A minibinder against an RHS-family protein from Bacillales

The target is an RHS-family protein from Bacillales, and the sequence used here may represent just one domain of it.

Target sequence: MSKGSSDLKKNNNNLKNEKDIYKVNPNDSESALKGYQQNSKHTVQKDRKQVVSFTKEQLATKPLYSPAPDKWIKKGGTVKIDEDGVWVYTNKKGQTVGYPGGYPDFTEFSHPTVKPVEVEFANPTNRPLDYKNSNIKAGLSKDSDPPVASLYEAPEGYTWHHHQDGRTMILVDKKIHREFTHTGGISVVNRK

The binder is a helical miniprotein of 85 residues.

Starting sequence: MSEERRMRREIRREIRRFRRIYERRGRFSREDRERLRAFARLLREYRRRFPREPYDDDDLDRWEDLIRMLRENGLEELMELLFEE

Predicted starting complex, target first:
């Protein structure tokens, strides 16, 4: 019988992959790490400790247009694939976005009071018009709280995200939306 | 090169041109406004000819910069021309 192998296998697989990768292979990694530590007493050693490699099979599941893992790690972030196969990115600040089904979940970074709205996404694509319709549906104007500077613009610090369902607009922190690159509802509607 | 790709490249070039004009002068002249109207015609023709857009969300910054420049120059009336017609 499998001897507690599901729990141990999860822990062993995560521990093996992350521990071996983060600690680097004993023969090559230890030698390289020692040399690097002596030559670089700075924080560069910490950045290289997140040395994660993914198999070809794992990379085949990477969300379309999500950040490239090696470039993300180089910027001080971390990348993992969770137990459900969801790619999960964490930036240097500790902010985290997962990509369930290959699309970003921006829920934690959505506007605190402006709820998502349903609009008909313009076809052909017309983001400024979608913004206008979203602002109207959300009751936003130059006099609302939050205000918009024009109907073709989102509130300051935010952007209207086209949800992958092809009809929902979510007001999302602009820096997060840009940093955690992705495909979204525009691409889905255009593929029809 | 496809005609769609050619037109997309021209659209990007016009946006960069308006951004440079604004960065240098802080305003749009009457000639620049007439050029904006020509650009609106280019945008409408592009949308008419290529109703399926083949790219992702990374164009968002180009539109936001253009919209901000138009608003800061008191040209909100051109936004409807550019985006809704």
């Amino acid at each position: 019988m499998s001897k507690g192998s599901s729990d141990l296998k999860k822990n062993n697989n995560n521990l093996k992959n992350e521990k071996d990768i983060y600690k680097v292979n004993p023969n090559d990694s230890e030698s390289a790490l020692k040399g690097y530590q002596q030559n670089s007493k700075h924080t560069v050693q910490k950045d290289r400790k997140q040395v994660v490699s993914f198999t070809k099979e794992q990379l085949a599941t990477k969300p379309l247009y999500s950040p490239a893992p090696d470039k993300w790690i180089k910027k001080g972030g971390t990348v993992k694939i969770d137990e459900d196969g969801v790619w999960v990115y964490t930036n240097k600040k500790g902010q985290t976005v997962g990509y369930p089904g290959g699309y970003p979940d921006f829920t934690e970074f959505s506007h605190p009071t402006v709820k998502p709205v349903e609009v008909e996404f313009a076809n052909p694509t017309n983001r400024p018009l979608d913004y206008k319709n979203s602002n109207i549906k959300a009751g936003l104007s130059k006099d609302s709280d939050p205000p918009v500077a024009s109907l073709y613009e989102a509130p300051e610090g935010y952007t209207w995200h086209h949800h992958q369902d092809g009809r929902t607009m979510i007001l999302v922190d602009k820096k997060i939306h840009r940093e955690f690159t992705h495909t979204g509802g525009i691409s889905v509607v255009n593929r029809k | 090169m496809s005609e769609e790709r050619r037109m997309r490249r021209e659209i990007r070039r016009e946006i960069r041109r308006f951004r440079r004009i604004y960065e240098r002068r802080g305003r749009f002249s009457r000639e620049d406004r007439e050029r904006l109207r020509a650009f609106a015609r280019l945008l409408r023709e592009y949308r008419r000819r290529f109703p399926r857009e083949p790219y992702d969300d990374d164009d968002l910054d180009r539109w936001e910069d253009l919209i901000r420049m138009l608003r800061e120059n008191g040209l909100e009336e051109l936004m409807e021309l550019l985006f809704e017609e």

The site on the target combines helices and loops. One helix presents R127, P128, Y131 and K132, just after a loop carrying P124, T125 and N126. Another supplies K174, H177 and R178, while further loops contribute A149, Y152, E153, I186 and S187. The surface is therefore rich in basic side chains, with some nonpolar and aromatic ones among them.

All structures and outcomes here come from calculation, not from experiment. Each step makes one or more replacements in the reference, the best binder so far, which is initially the starting design.

1. R16→E + L60→F. Binder R16, in helix 1, has no steady contact with the target, and L60, in helix 3, only grazes target R127, Y131, T159 and H177. The predicted outcome is a gain in binding, and the variant becomes the reference. E16 still makes no steady contact, whereas F60 packs against target R127, P128 and Y131. The larger, flat ring probably fills space that leucine leaves open, although the two replacements are not tested separately.

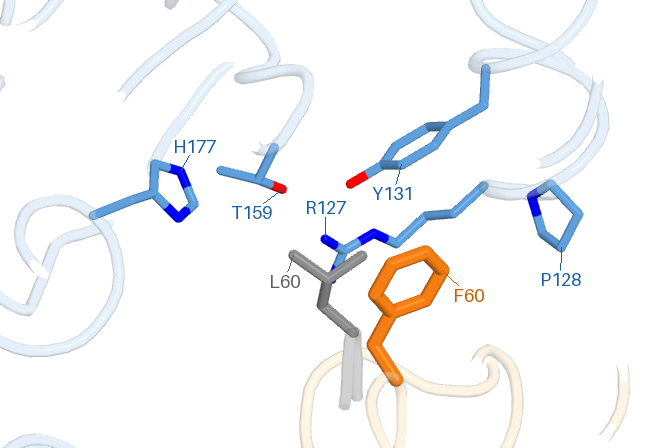
L60→F beside target R127, P128, Y131, T159 and H177, with the old side chain gray, the new one orange and the target's residues blue. These views use one predicted model apiece and draw its polar contacts as dashes; a bond that most other predictions lack is treated as absent in the text.

2. F83→N. In helix 4, F83 packs against target P128 and Y152, and its backbone hydrogen-bonds to target N126. With asparagine here, the binder is expected to bind less tightly, so phenylalanine stays. N83 still reaches P128 and Y152, but the hydrogen bond disappears and the pose shifts. Binder W63 picks up P128, while R47 loses target P124 and I67 loses both P128 and Y152. A small polar amide seems a poor substitute for a ring against these two cyclic side chains.

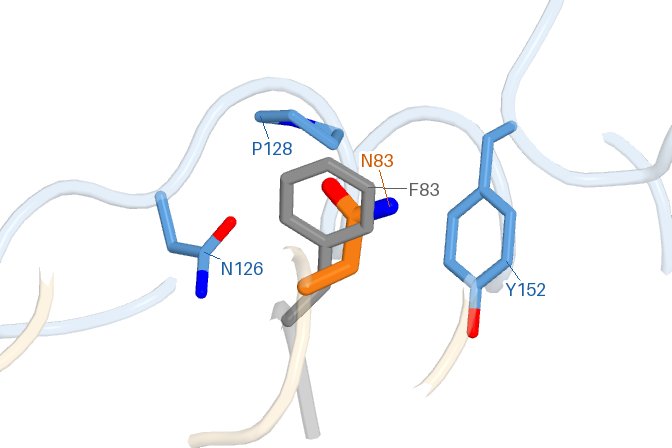
F83→N with target N126, P128 and Y152.

3. E76→V + F83→M + E84→R. Binder E76, in helix 4, brushes target K142, and F83 lies against P128 and Y152. E84, in the tail, touches target L129, forms a salt bridge with K132 and hydrogen-bonds to Y152. The prediction is a large regression from the reference, which is kept. No reliable pose emerges, so there are no new contacts to inspect. Arginine would face a lysine of like charge and methionine removes the ring, but the blame cannot be apportioned.

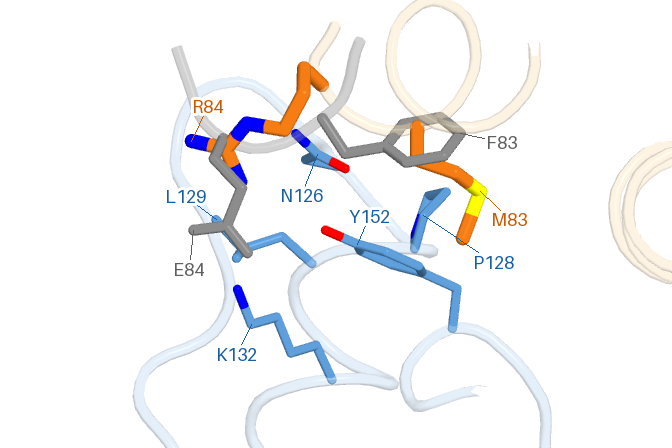
F83→M and E84→R with target N126, P128, L129, K132 and Y152.

4. R71→L. This helix 3 arginine rests against target A149 and forms a salt bridge with E153. The calculations indicate that leucine strongly disfavors complex formation, and R71 is retained. The variant cannot be placed on the target with confidence. Leucine offers a nonpolar surface but has neither the reach nor the charge to pair with E153, which suggests that this salt bridge helps locate the binder.

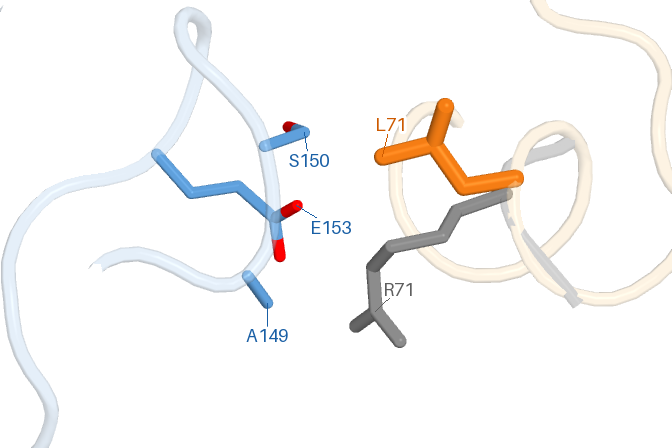
R71→L, with the variant laid onto the earlier design's pose, near target A149, S150 and E153.

5. E53→Q + D57→E + F83→P. Binder E53, in the loop before helix 3, lightly touches target T125 and N190. D57, in helix 3, pairs with target R127 in the starting design but has no steady partner in the reference, and F83 contacts N126, P128 and Y152. This combination is predicted to hinder binding severely and is dropped. The model finds no dependable pose. Proline is a plausible cause, since it removes the ring and disrupts helical backbone hydrogen bonding, but the result is no verdict on any single replacement.

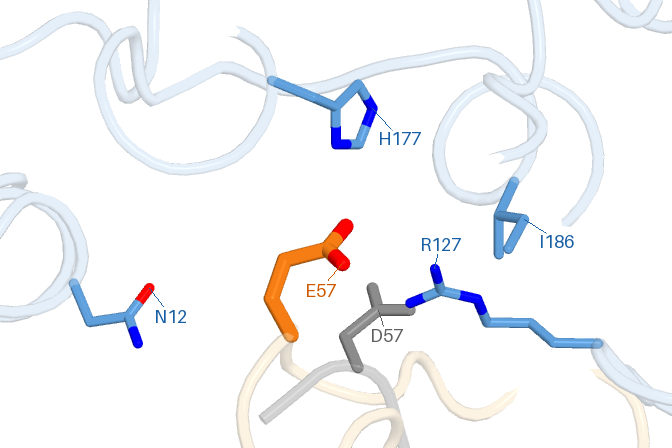
D57→E, with the variant laid onto the earlier design's pose, near target R127, H177 and I186.

6. P51→A + D57→N + M79→W. The binder's loop residue P51 packs against target P124, D57 has no steady contact, and M79, in helix 4, lies against target Y152. Incorporating the three is expected to reduce affinity, so the reference stands. In a shifted pose, A51 only skims P124 and N190, and N57 only skims R127 and H182. W79 packs against target S150 and Y152, and binder E53 gains T125. Those additions may not make up for the proline's packing and rigidity, or for an acid removed near a basic surface.

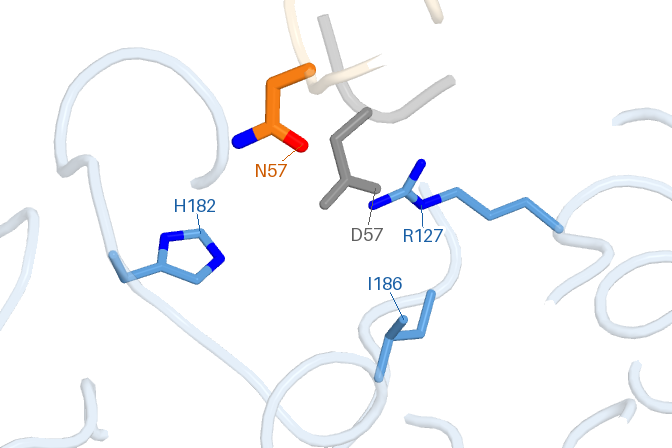
D57→N with target R127, H182 and I186.

7. F83→Q. The residue replaced is again the phenylalanine that contacts target N126, P128 and Y152. The modelled outcome is a large loss of binding, and F83 remains. No credible pose is found. Glutamine is longer than asparagine but likewise polar, and the two single replacements together suggest that this spot wants a broad nonpolar face.

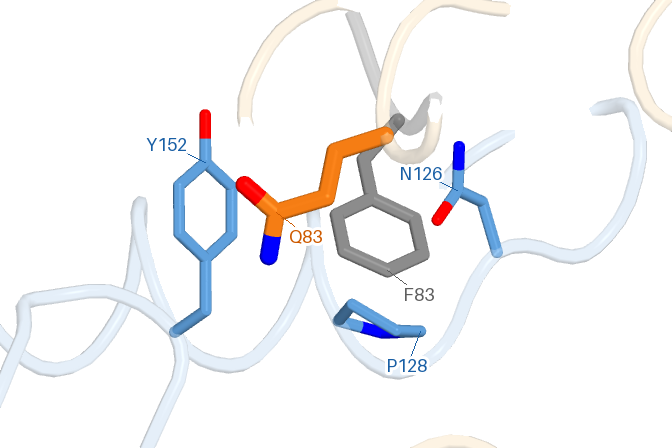
F83→Q, with the variant laid onto the earlier design's pose, near target N126, P128 and Y152.

8. R68→G. Binder R68, in helix 3, makes only a glancing contact with target E153. With glycine, the binder is expected to bind less tightly, and the replacement is discarded. G68 has no steady contact, and the pose shifts. So marginal a contact hardly explains the result. Glycine may loosen the helix that carries much of the interface, or the arginine may attract E153 from a distance.

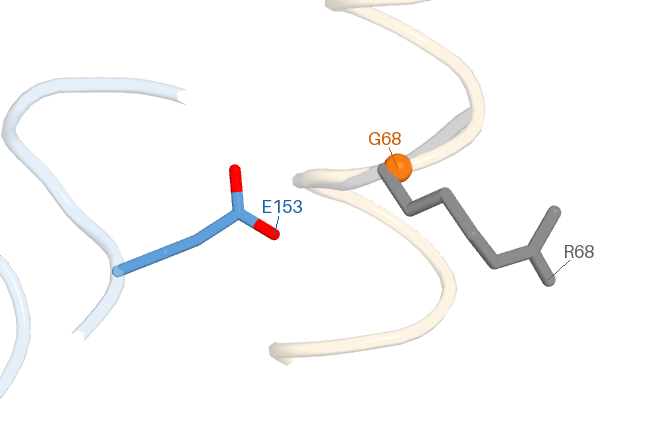
R68→G beside target E153.

9. D57→E. The aspartate, near the start of helix 3, has no steady target partner. Here the prediction is improved binding, and the variant becomes the reference. E57 forms a salt bridge with target R127, hydrogen-bonds to H177 and packs against R178. The pose shifts, and binder E53 settles against target T125. One extra methylene apparently brings the same charge within reach of the basic cluster. This replacement was also part of step 5, where its companions evidently masked the benefit.

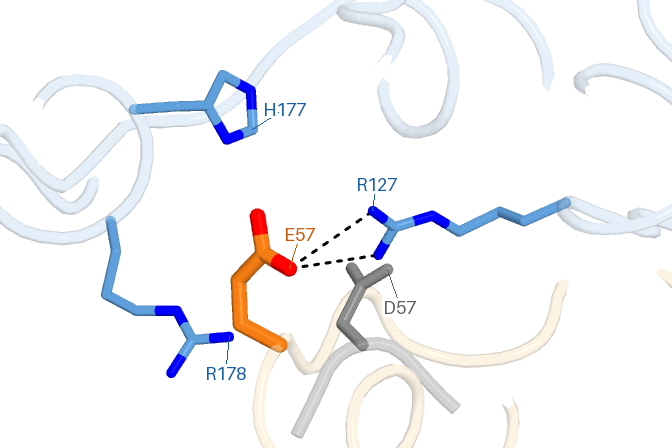
D57→E, with the old binder laid onto the new pose, beside target R127, H177 and R178.

10. R52→L + F60→Y + E80→L. The binder's loop residue R52 packs against target N190 and hydrogen-bonds to its backbone. F60 sits on R127, P128 and Y131, while E80, in helix 4, grazes Y152. The calculations indicate that this set strongly disfavors the complex, and none of it is kept. Y60 gains a hydrogen bond to Y131 but loses P128, and both leucines make only faint contacts. Binder P51 and E53 also lose their contacts with target T125. A loosened loop and altered ring packing could both contribute.

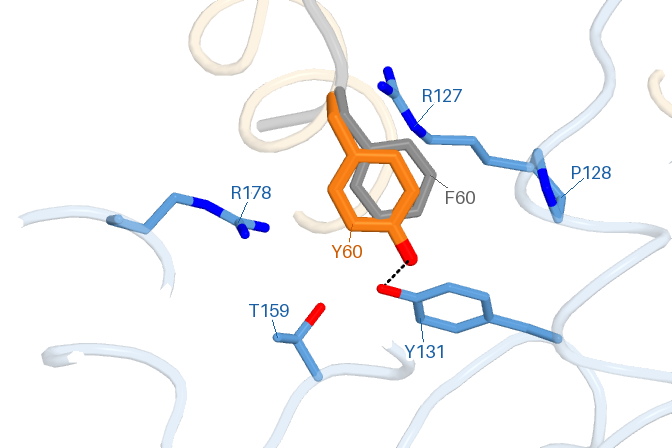
F60→Y with target R127, P128, Y131, T159 and R178.

11. R52→E. This time the arginine that holds target N190 is replaced alone. For this binder, the charge reversal is predicted to hinder binding severely, so R52 stays. E52 barely reaches target N190 and K192, binder E53 loses T125, and E57 loses its packing against R178. Glutamate cannot donate a hydrogen bond to a backbone carbonyl as arginine can, and it adds charge to an already acidic stretch of the binder. Either effect could unsettle the loop.

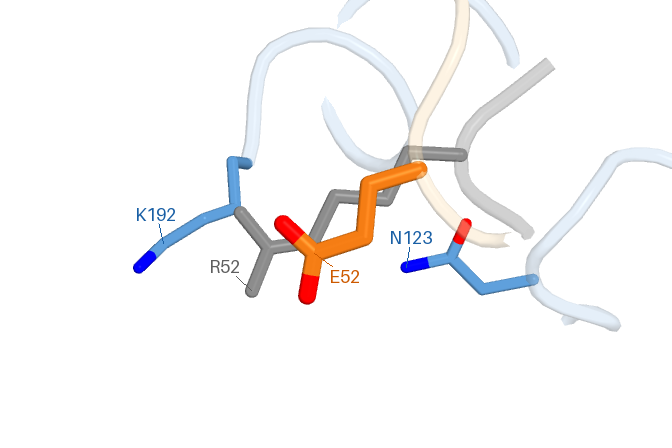
R52→E, with the old binder laid onto the new pose, near target N123 and K192.

12. F60→Y + R71→I + F83→M. Binder F60 packs against target R127, P128 and Y131, R71 engages A149 and E153, and F83 contacts N126, P128 and Y152. Incorporating all three is expected to reduce affinity sharply, leaving the reference unchanged. No trustworthy pose results. Losing the arginine might suffice, as in step 4, so this says little about tyrosine or methionine individually.

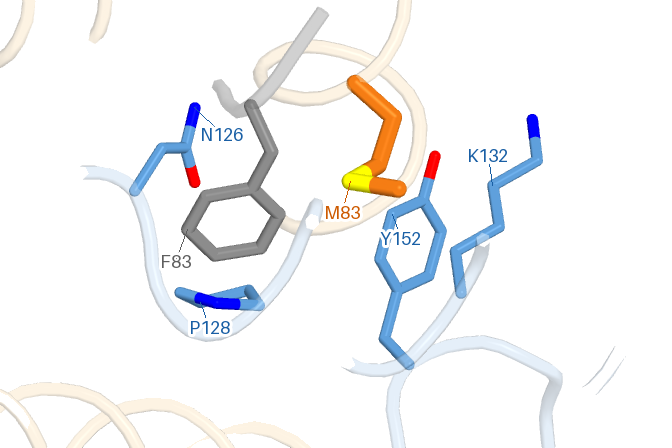
F83→M, with the variant laid onto the earlier design's pose, near target N126, P128, K132 and Y152.

13. E53→A + P54→T + M79→L. Binder E53 packs against target T125 and hydrogen-bonds to N190 through its backbone. Its loop neighbor P54 has no steady contact, and M79 rests on target Y152. The predicted outcome is a gain, and all three pass into the new reference. As the pose shifts, the A53 backbone hydrogen-bonds to T125, T54 brushes target I186 and S187, and L79 keeps the contact with Y152. Binder E57 gives up its hydrogen bond to H177. Removing a proline and an acid may let the loop lie more comfortably against the target, though no replacement can be credited alone.

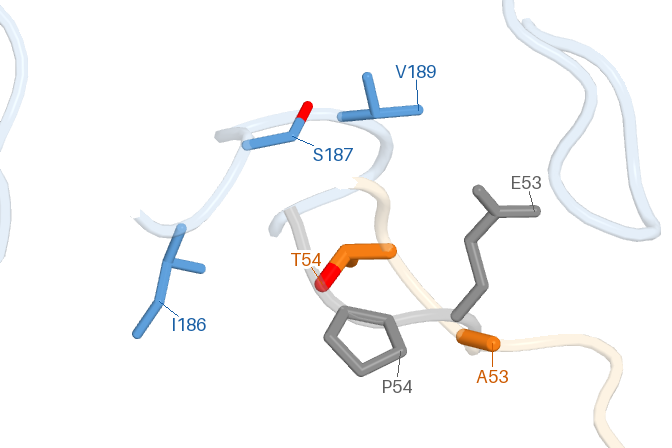
P54→T and E53→A, with the old binder laid onto the new pose, near target I186, S187 and V189.

14. R52→E + F60→D + E80→D. In this reference, binder R52 only grazes target T125, F60 still covers R127, P128 and Y131, and E80 brushes Y152. With these acids, the binder is expected to bind far less tightly, and the variant is set aside. Yet each forms a salt bridge: E52 with target K192, D60 with R127, and D80 with K132. In the shifted pose, D80 also hydrogen-bonds to Y152 and binder Y55 meets target I186. However, position 60 loses P128 and Y131, and binder P51 and A53 lose their hydrogen bonds to T125. Exposed ion pairs probably cannot repay those losses.

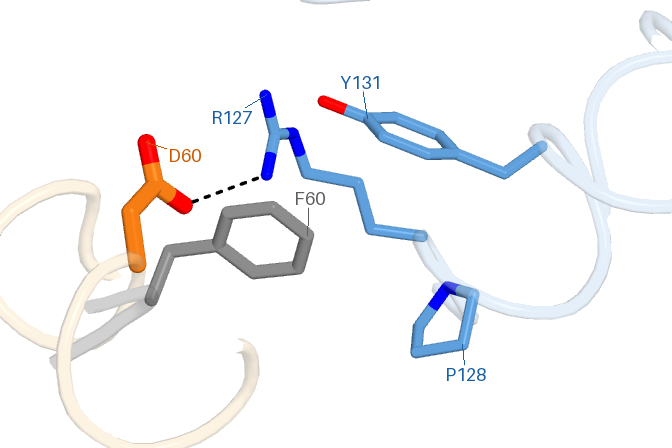
F60→D with target R127, P128 and Y131.

15. R52→E + E64→D. Binder R52 lightly touches target T125, and E64, in helix 3, forms a salt bridge with target K174. The prediction is a large regression, so the reference holds. E52 packs against target K192, and D64 pairs with R127, K174 and R178. The pose shifts, bringing binder F60 against R178 and E80 to K132 and Y152. Meanwhile P51 loses its hydrogen bonds to T125, and E57 loses R127. D64 may simply take over E57's partner, and step 11 makes E52 a suspect, so aspartate's own effect is unresolved.

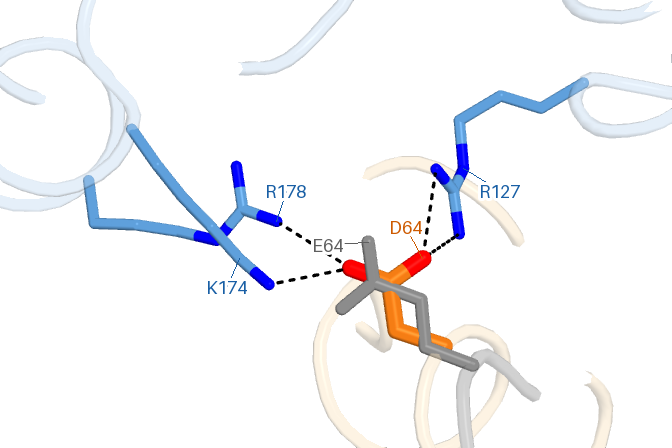
D64 replacing E64 (E64→D), with target R127, K174 and R178.

16. F60→D + E80→D. Binder F60 packs against target R127, P128 and Y131, and E80 just reaches Y152. The calculations indicate that the pair disfavors complex formation, and it is not adopted. D60 forms a salt bridge with R127, while D80 engages K132 and Y152. The pose shifts, binder E57 loses R127, and P51 and A53 each lose a hydrogen bond to T125. Giving up the ring's packing is the likeliest cost. The setback is smaller than in step 14, which differs only by R52→E, again counting against glutamate there.

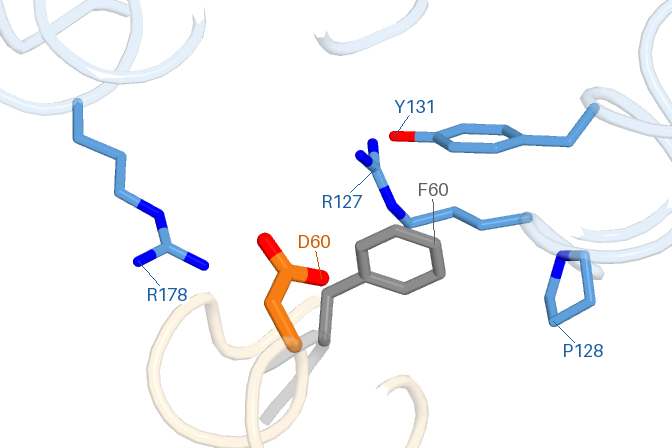
F60→D with target R127, P128, Y131 and R178.

The best design overall comes from step 13 and carries R16→E + E53→A + P54→T + D57→E + L60→F + M79→L. It is predicted to bind far better than the starting design, with a confidently modelled interface.

Final sequence: MSEERRMRREIRREIERFRRIYERRGRFSREDRERLRAFARLLREYRRRFPRATYDEDDFDRWEDLIRMLRENGLEELLELLFEE

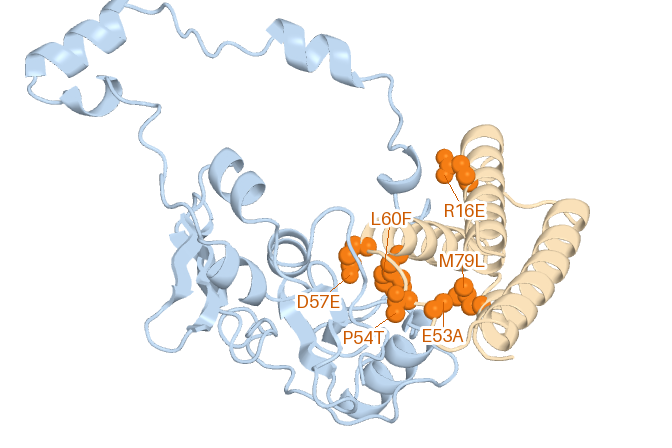
The whole final complex, with the target pale blue, the binder pale orange and the side chains that differ from the start shown as orange spheres.

The predictions favor a binder with a nonpolar core around target P128, Y131 and Y152. Phenylalanines at binder positions 60 and 83 supply the rings, supported by I67 and L79. Around that core they favor matched charges of sufficient reach: binder E57 to target R127, D61 to R178, E64 to K174, E84 to K132, and R71 to E153. The evidence is most direct for E57, R71 and F83, each tested alone. The binder's loop adds backbone hydrogen bonds, from P51 and A53 to target T125 and from Y55 to S187, while R47 and P51 pack against P124.

The models argue against polar amides at binder position 83, leucine at 71, glycine at 68 and glutamate at 52, where arginine is preferred. Although the site is basic, they also disfavor adding salt bridges at the expense of aromatic packing or the loop's hold on target T125.